Student: The target is a bacterial YdhG-like domain-containing protein, with this sequence: MAKANNKTVPTQLKVQDYLNAIEDPQRKEDCIRIHDMMKEITGREPKMWGTSIVGFGTYHYKYESGREGNMLMTGFSNRKQSITLYILGGLNKREELLSKLGPYKTGKSCLYIKRLEDINTDILKKMIEIDFKHVTEKYEIVD

The starting design is a 74-residue minibinder: ERFPGPVEFEAPFAGGITVRLRADGMTLEEVEAELLREIERQAASFEELHVLKVQLEDFMAQLEAEMEERRRRQ

Modelled complex:
Amino acid sequence: MAKANNKTVPTQLKVQDYLNAIEDPQRKEDCIRIHDMMKEITGREPKMWGTSIVGFGTYHYKYESGREGNMLMTGFSNRKQSITLYILGGLNKREELLSKLGPYKTGKSCLYIKRLEDINTDILKKMIEIDFKHVTEKYEIVD
Amino acid sequence: ERFPGPVEFEAPFAGGITVRLRADGMTLEEVEAELLREIERQAASFEELHVLKVQLEDFMAQLEAEMEERRRRQ
Repeated sequence: MAKANNKTVPTQLKVQDYLNAIEDPQRKEDCIRIHDMMKEITGREPKMWGTSIVGFGTYHYKYESGREGNMLMTGFSNRKQSITLYILGGLNKREELLSKLGPYKTGKSCLYIKRLEDINTDILKKMIEIDFKHVTEKYEIVD
Repeated sequence: ERFPGPVEFEAPFAGGITVRLRADGMTLEEVEAELLREIERQAASFEELHVLKVQLEDFMAQLEAEMEERRRRQ
């Protein structure tokens, strides 16, 4: 068993190489479309974070616990079973949009989908836009 | 697919949060659910939870890669 290094920071890995390496043609197309969608909404060039996260924008956090650092504002990752979408704003406050989105699984700040063709992409765009705007209004942006 | 034999790991997260988990016989989905429960217990705020969840996803990607490598070594 390997001991994991869980320090998720920007790397010099190229986003295009990550996308090109996706073998399944449908998954590759979906990730490219999500990449383009997030790039257009955020107006930012993506960076690779850790080994497998495509991130758009950077914010600084500092909590009363003393924890601080930088984190991606929004992004996605390609997983074997699904695509993870990182949506910072509370998904529980987006229940109406989620009810119109299509098949998904969720944590409180992440959305998991299998295929874009099963998803209402207008709803997805709206969710990303709302979340990104919230992040820009609430946190110190450090791009 | 499931972790074979005795498997234990220590998942470090931002701010010195560390979660220790015995993964023997668990699927990746089960491991992720358990780590998520622990992170939710330890996070002081929703915003802190978001950071921890991003790190969890990175950690899970590393575990998935390790399980695939172990399969190829057979």

How does it sit?

Tutor: Mostly on its second helix. Binder Val51 and Val54 rest against target Met71 and neighboring tyrosines, binder Asp58 hydrogen-bonds to target Thr8 and Thr51, and binder glutamates pair with target Arg67, Arg79 and Lys138. All structures here are models, and every binding outcome is a prediction computed from them.

Student: What happens with Phe46Asn and Gln62Asn in the binder?

Tutor: The mutant is predicted to bind about as well, so the starting design stays. Phe46 lay against target Gly89, Gly90 and Ser109, and Gln62 hydrogen-bonded to the backbone of target Asn5. The mutant cannot be placed reliably, so its contacts are unknown.

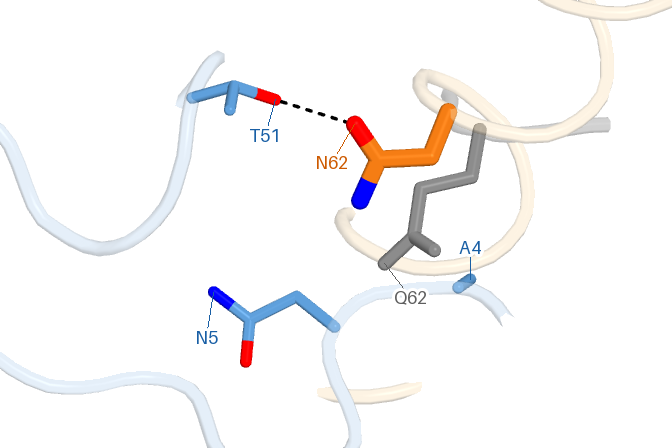
Gln62Asn beside target Ala4, Asn5 and Thr51, with the old side chain gray, the new one orange and target residues blue. Dashes in these pictures mark polar contacts in a single prediction; the text follows the consensus of the predictions, so the two can differ.

Student: What about Val51Pro?

Tutor: It is favored by the calculation and becomes the running best. Proline sits against target Tyr61 and Met71, just as valine did. Its compact ring may suit this aromatic, nonpolar patch, though the unchanged partners leave the gain unexplained.

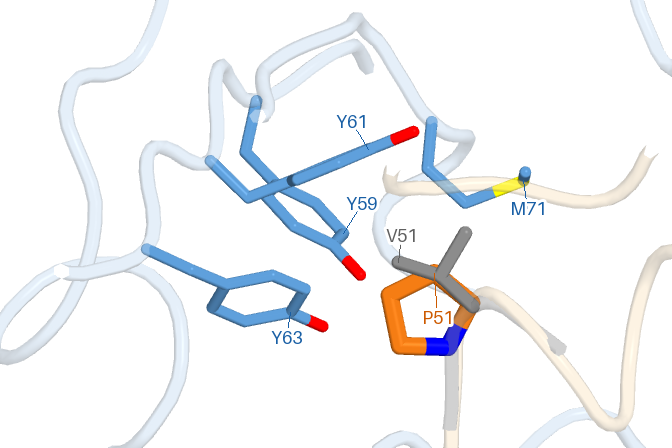
Val51Pro with target Tyr59, Tyr61, Tyr63 and Met71.

Student: And Phe13Leu with Asp58Tyr?

Tutor: That mutant is predicted to bind far worse and is dropped. Phe13, in a loop, had no lasting contact, whereas Asp58 hydrogen-bonded to target Thr8 and Thr51. No dependable pose emerges. Replacing a small carboxylate with a bulky ring is the likelier cause, but the substitutions are not separated.

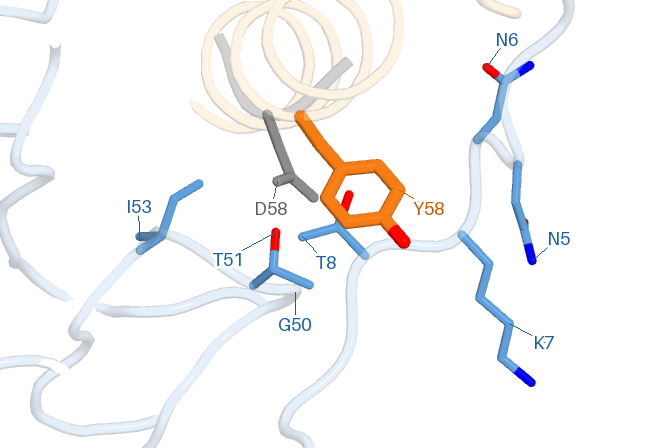
Asp58Tyr near target Thr8, Gly50, Thr51 and Ile53.

Student: How do His50Ser and Lys53Thr fare?

Tutor: The pair is predicted to be advantageous and joins the running best. His50 leaned on target Leu88, which serine only grazes. Lys53 lay against target Ser109, while threonine hydrogen-bonds to it and touches target Lys108. The binder shifts, and its Glu40 pairs with that lysine. Shorter side chains, with one less positive charge, may let the helix settle better here.

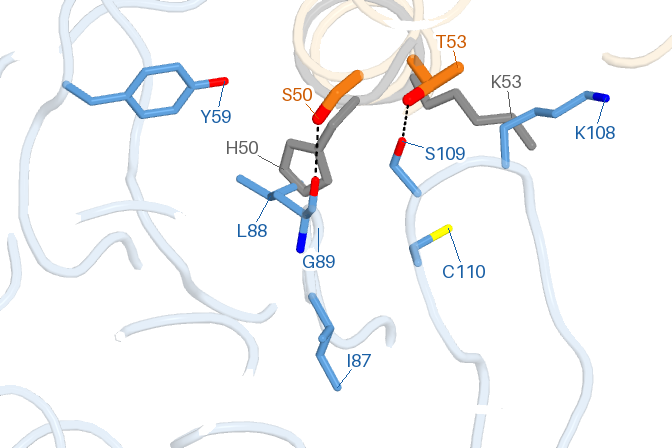
His50Ser and Lys53Thr with target Leu88, Lys108 and Ser109.

Student: What do Thr53Arg and Val54Ala do?

Tutor: They are strongly disfavored, with no trustworthy pose, and are discarded. Arginine would put positive charge beside target Lys108, and alanine would shrink the nonpolar surface that Val54 offered to target Met71 and Tyr86. Either could be responsible.

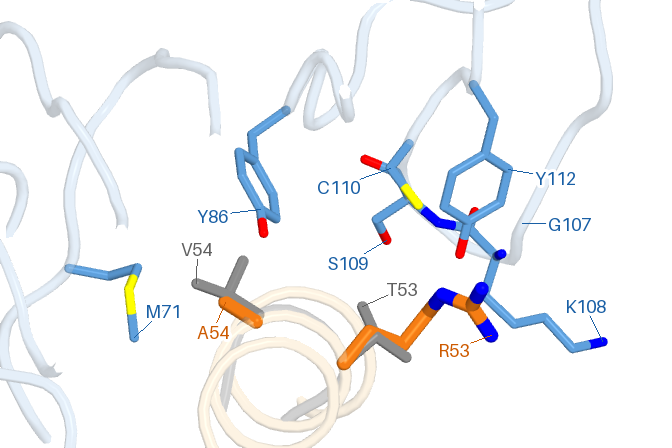
Val54Ala and Thr53Arg, laid onto the earlier pose, near target Met71, Tyr86 and Lys108.

Student: And Thr53Val alone?

Tutor: It is predicted to be tolerated, without gain, so threonine stays. The similarly shaped valine still touches target Lys108 but cannot hydrogen-bond to target Ser109, which binder Ser50 now does. The threonine hydroxyl therefore seems dispensable.

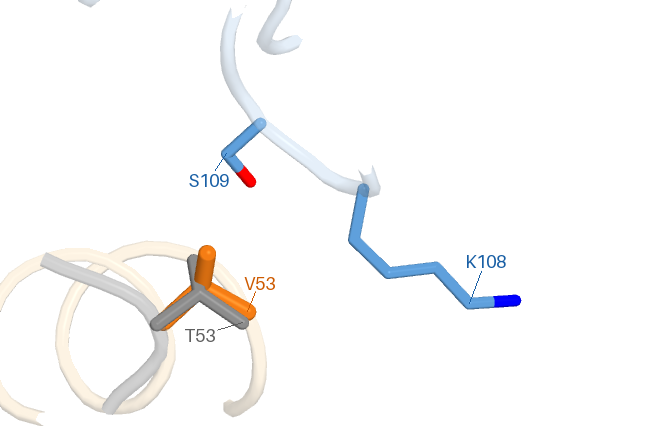
Thr53Val beside target Lys108 and Ser109.

Student: What about Pro12Ala, Phe13Glu and Glu57Met?

Tutor: This mutant is predicted to bind better and becomes the running best. Ala12 only brushes target Lys7, where proline rested, but Glu13 gains a backbone hydrogen bond with target Asn5. Binder Ala11 makes another with target Lys7, and binder Glu10 forms a salt bridge to it. On the helix, Met57 keeps contact with target Tyr86 but gives up glutamate's bonds to target Arg79 and Tyr112. Removing proline may free the loop to pair with the target's N-terminal segment, though no substitution is isolated.

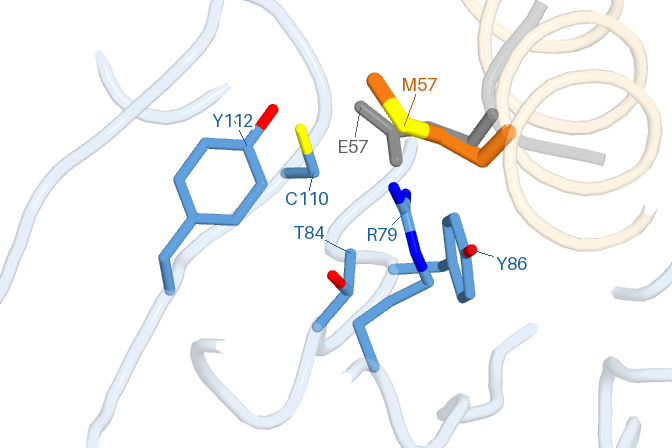
Glu57Met with target Arg79, Tyr86 and Tyr112.

Student: And Leu28Gln, Glu48Val and Pro51Leu?

Tutor: The calculation disfavors them, so the running best stands. Position 28, in the first helix, hardly reaches the target either way. Val48 still touches target Tyr63 but loses glutamate's hydrogen bond to target Ser65 and salt bridge to target Arg67. Leu51 adds target Tyr63 to proline's partners, yet the binder's bonds to target Lys7 disappear. The polar losses may outweigh the extra packing.

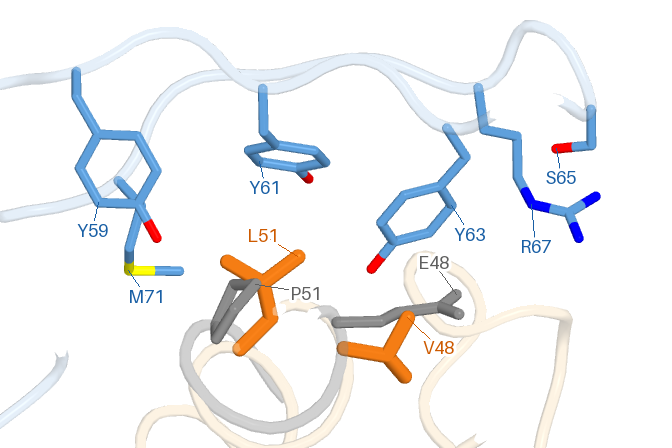
Pro51Leu and Glu48Val with target Tyr61, Tyr63, Ser65, Arg67 and Met71.

Student: Does Pro6Trp matter?

Tutor: Predicted binding is essentially unchanged, and it is not kept. Neither residue, in the binder's first strand, has a steady contact with the target.

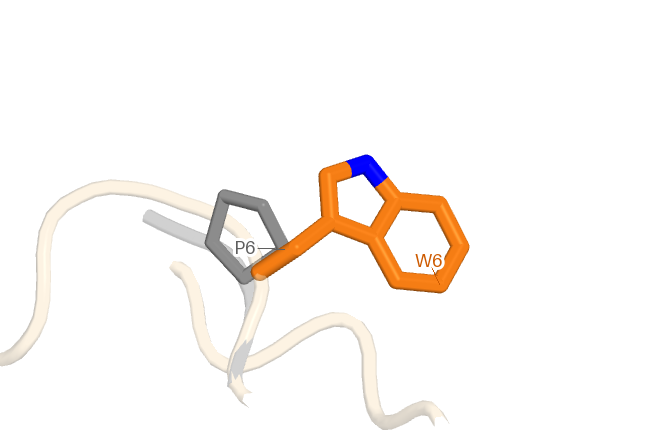
Pro6Trp, with no target residue close enough to draw.

Student: What about Val19Ile with Phe46Ser?

Tutor: They come out neutral in the calculation and are left behind. Position 19, in the second strand, stays off the interface. Phe46 covered target Gly90 and Lys108, while serine merely skims target Leu91. Binder Glu40 regains a salt bridge to target Lys108, perhaps compensating. The ring appears nonessential.

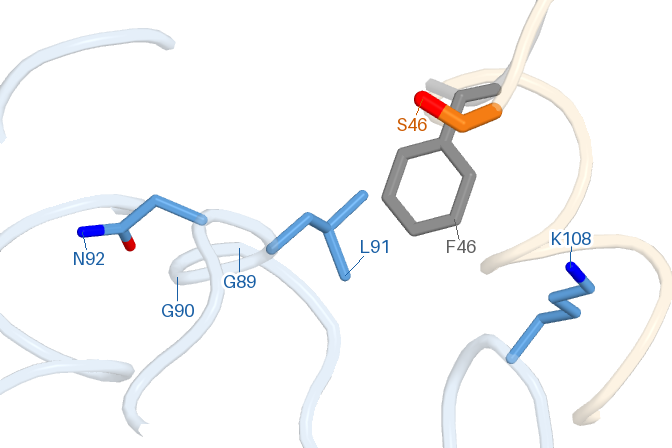
Phe46Ser near target Gly90, Leu91 and Lys108.

Student: And Glu29Asp with Arg37Glu?

Tutor: They are predicted to be tolerated, but are not adopted. Both lie in the first helix. Glu29 only grazed target Gln81, and neither new residue holds a contact, which probably explains why even a charge reversal matters little.

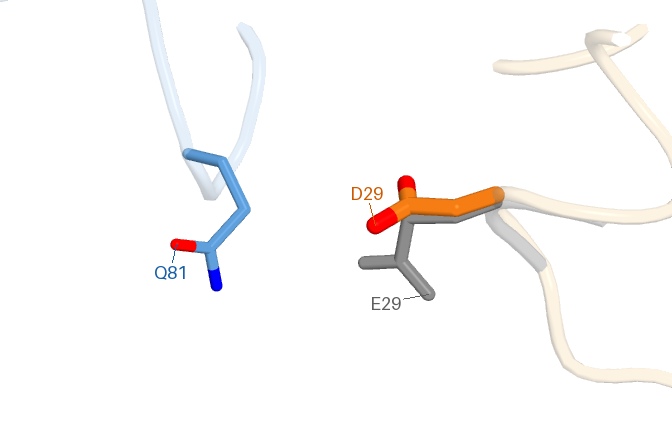
Glu29Asp beside target Gln81.

Student: How about Ala14Lys and Met26Lys?

Tutor: The mutant is predicted to bind worse and is set aside. Ala14 scarcely met target Ala4, whereas Lys14 gains a salt bridge and a backbone hydrogen bond with target Glu68. Position 26 stays out of contact. Binder Glu10 and Ala11 lose target Lys7, so the loop may be trading a better attachment for a poorer one.

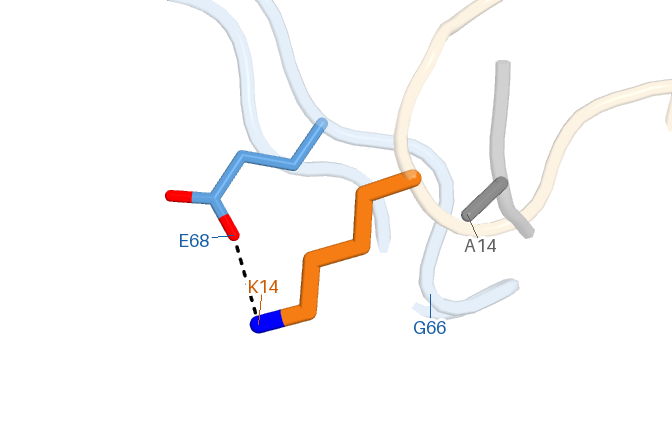
Ala14Lys near target Gly66 and Glu68, with the old binder laid onto the new pose.

Student: What do Ala11Leu, Thr53Pro and Glu64Arg do?

Tutor: They are predicted to be severely damaging and are dropped. There is no reliable pose, but each has a plausible cost. Leucine could disturb the backbone pairing with target Lys7, and proline could distort the helix beside target Ser109. Arg64 would face target Arg79 and Lys80, both positive, where glutamate made a salt bridge and a hydrogen bond.

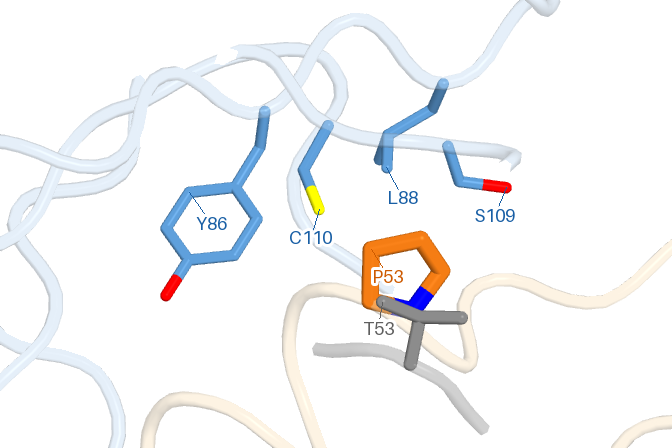
Thr53Pro, laid onto the earlier pose, near target Tyr86, Leu88 and Ser109.

Student: And Ala14Gly with Pro51Ala?

Tutor: The calculation disfavors this pair, and the running best holds. Gly14, like alanine, makes only glancing contact. Ala51 keeps target Tyr61 but loses target Met71, and the binder's bonds to target Lys7 go too. Alanine may underfill the patch, or glycine may loosen the loop.

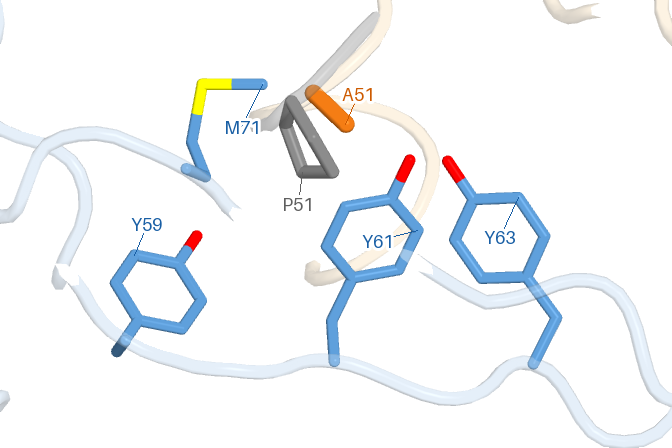
Pro51Ala with target Tyr59, Tyr61, Tyr63 and Met71.

Student: What about Leu49Asp and Asp58Thr?

Tutor: Predicted binding is far worse, so neither is kept. Leu49 rested against target Lys108, and Asp58 hydrogen-bonded to target Thr8, Ser52 and the Thr51 backbone. The mutant's placement is uncertain. Threonine probably cannot reproduce that network, though losing leucine's nonpolar surface may also count.

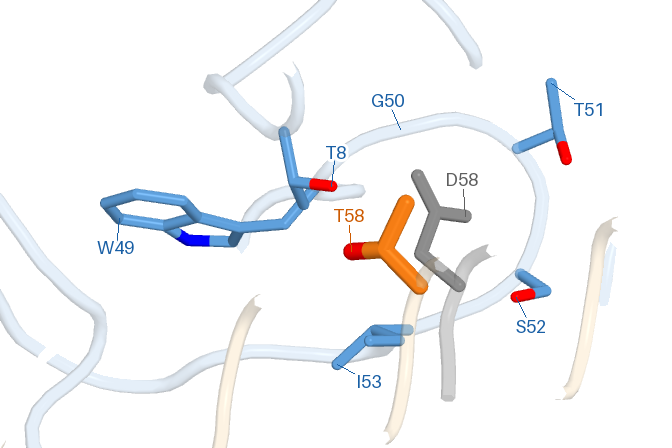
Asp58Thr, laid onto the earlier pose, near target Thr8, Thr51, Ser52 and Ile53.

Student: And Gly16Tyr, Val54Ala and Met57Glu?

Tutor: This mutant is predicted to bind worse and is discarded. Tyr16 engages target Ala4 and Arg67, going well beyond glycine's light touch, and Glu57 restores bonds to target Arg79 and Tyr112. But Val54 nestled among target Met71, Leu72, Tyr86 and Leu88, and alanine retains only Tyr86. That lost packing is the likeliest cost.

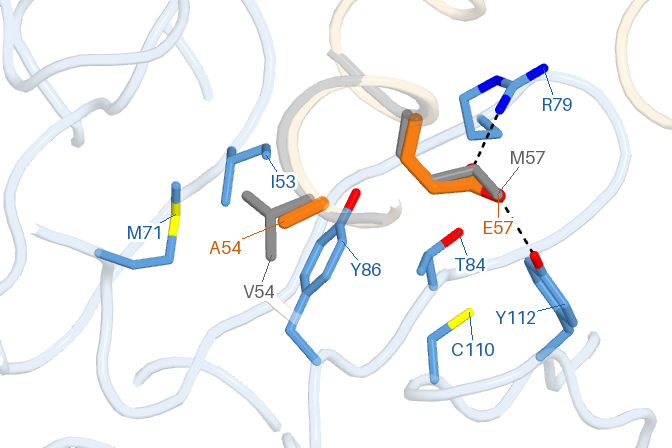
Met57Glu and Val54Ala with target Met71, Arg79, Tyr86 and Tyr112.

Student: How does Ile17Val fare?

Tutor: The calculation is indifferent to it, and isoleucine stays. The shorter valine nearly loses touch with target Arg67, suggesting that this loop contact contributes little.

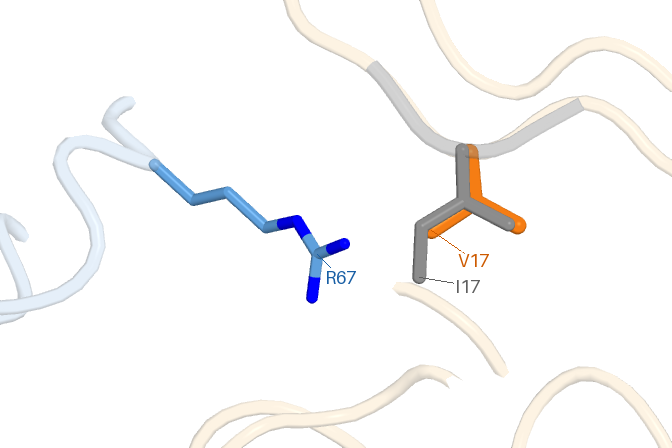
Ile17Val beside target Arg67.

Student: What about Ala12Trp, Gly15Ser and Asp58Tyr?

Tutor: They are disfavored by the calculation and not carried forward. The loop gains contacts, with Trp12 reaching target Tyr61 and Arg67 and the Ser15 backbone bonding to that arginine. Tyr58 lies against target Thr8, Trp49 and Gly50 but makes none of aspartate's hydrogen bonds, and the pairing with target Lys7 is lost. Added bulk apparently fails to replace those polar bonds.

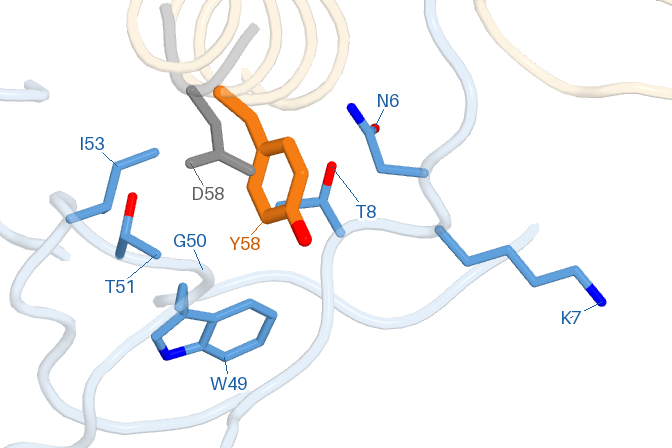
Asp58Tyr with target Thr8, Trp49, Gly50 and Thr51.

Student: And Gln55Glu with Met57Glu?

Tutor: The mutant is predicted to bind about equally well, so the running best remains. Glu55 keeps target Thr8 and Met71 but loses glutamine's hydrogen bonds to target Asn6 and Lys7. Glu57 adds a salt bridge to target Arg79 and hydrogen bonds to target Thr84 and Tyr86. The binder shifts, and gains and losses may cancel.

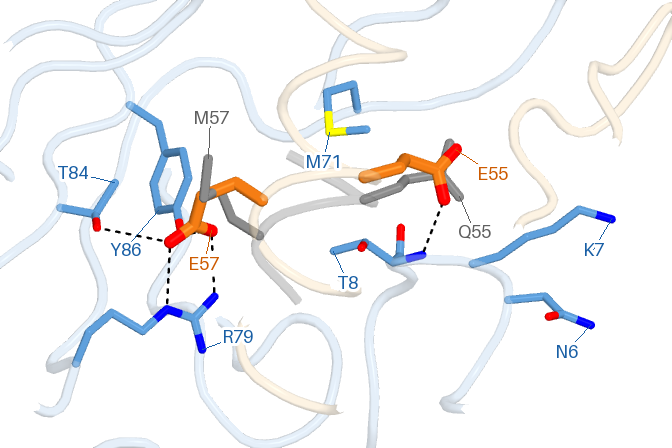
Gln55Glu and Met57Glu with target Asn6, Thr8, Arg79, Thr84 and Tyr86.

Student: Which design is best overall?

Tutor: The one carrying Pro12Ala, Phe13Glu, His50Ser, Val51Pro, Lys53Thr and Glu57Met, which is predicted to bind far better than the start: ERFPGPVEFEAAEAGGITVRLRADGMTLEEVEAELLREIERQAASFEELSPLTVQLMDFMAQLEAEMEERRRRQ

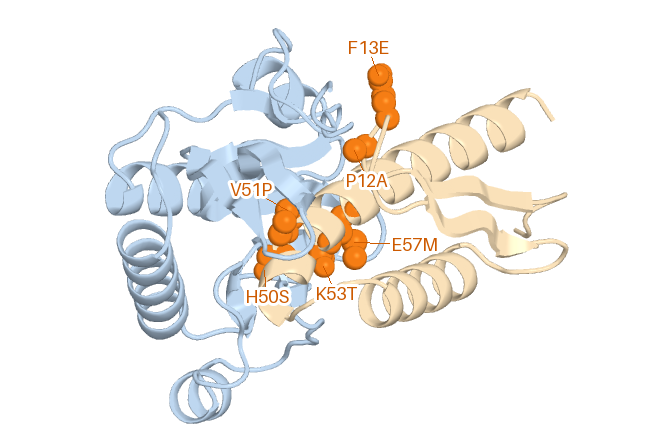
The final complex, with the target pale blue, the binder pale orange and side chains that differ from the start as orange spheres.

Student: So what does this target want from a binder?

Tutor: The predictions favor a helix with a compact nonpolar center: binder Pro51 against target Tyr61 and Met71, and binder Val54 among target Met71, Leu72, Tyr86 and Leu88. Beside it they favor small residues at binder positions 50 and 53, and Asp58 bonding to target Thr8, Thr51 and Ser52. Binder Glu48 and Glu64 complement target Arg67 and Arg79, while binder residues 10 to 13 pair with target Asn5 and Lys7. Binder position 57 appears to accept methionine or glutamate, and position 46 needs no ring.

The predictions argue against replacing Asp58, shrinking positions 51 or 54 to alanine, putting proline at 53, or pointing arginine at the target's basic residues. Those warnings are inferences from combined substitutions. New contacts alone are no guarantee, since several mutants gain them and are still predicted to bind worse.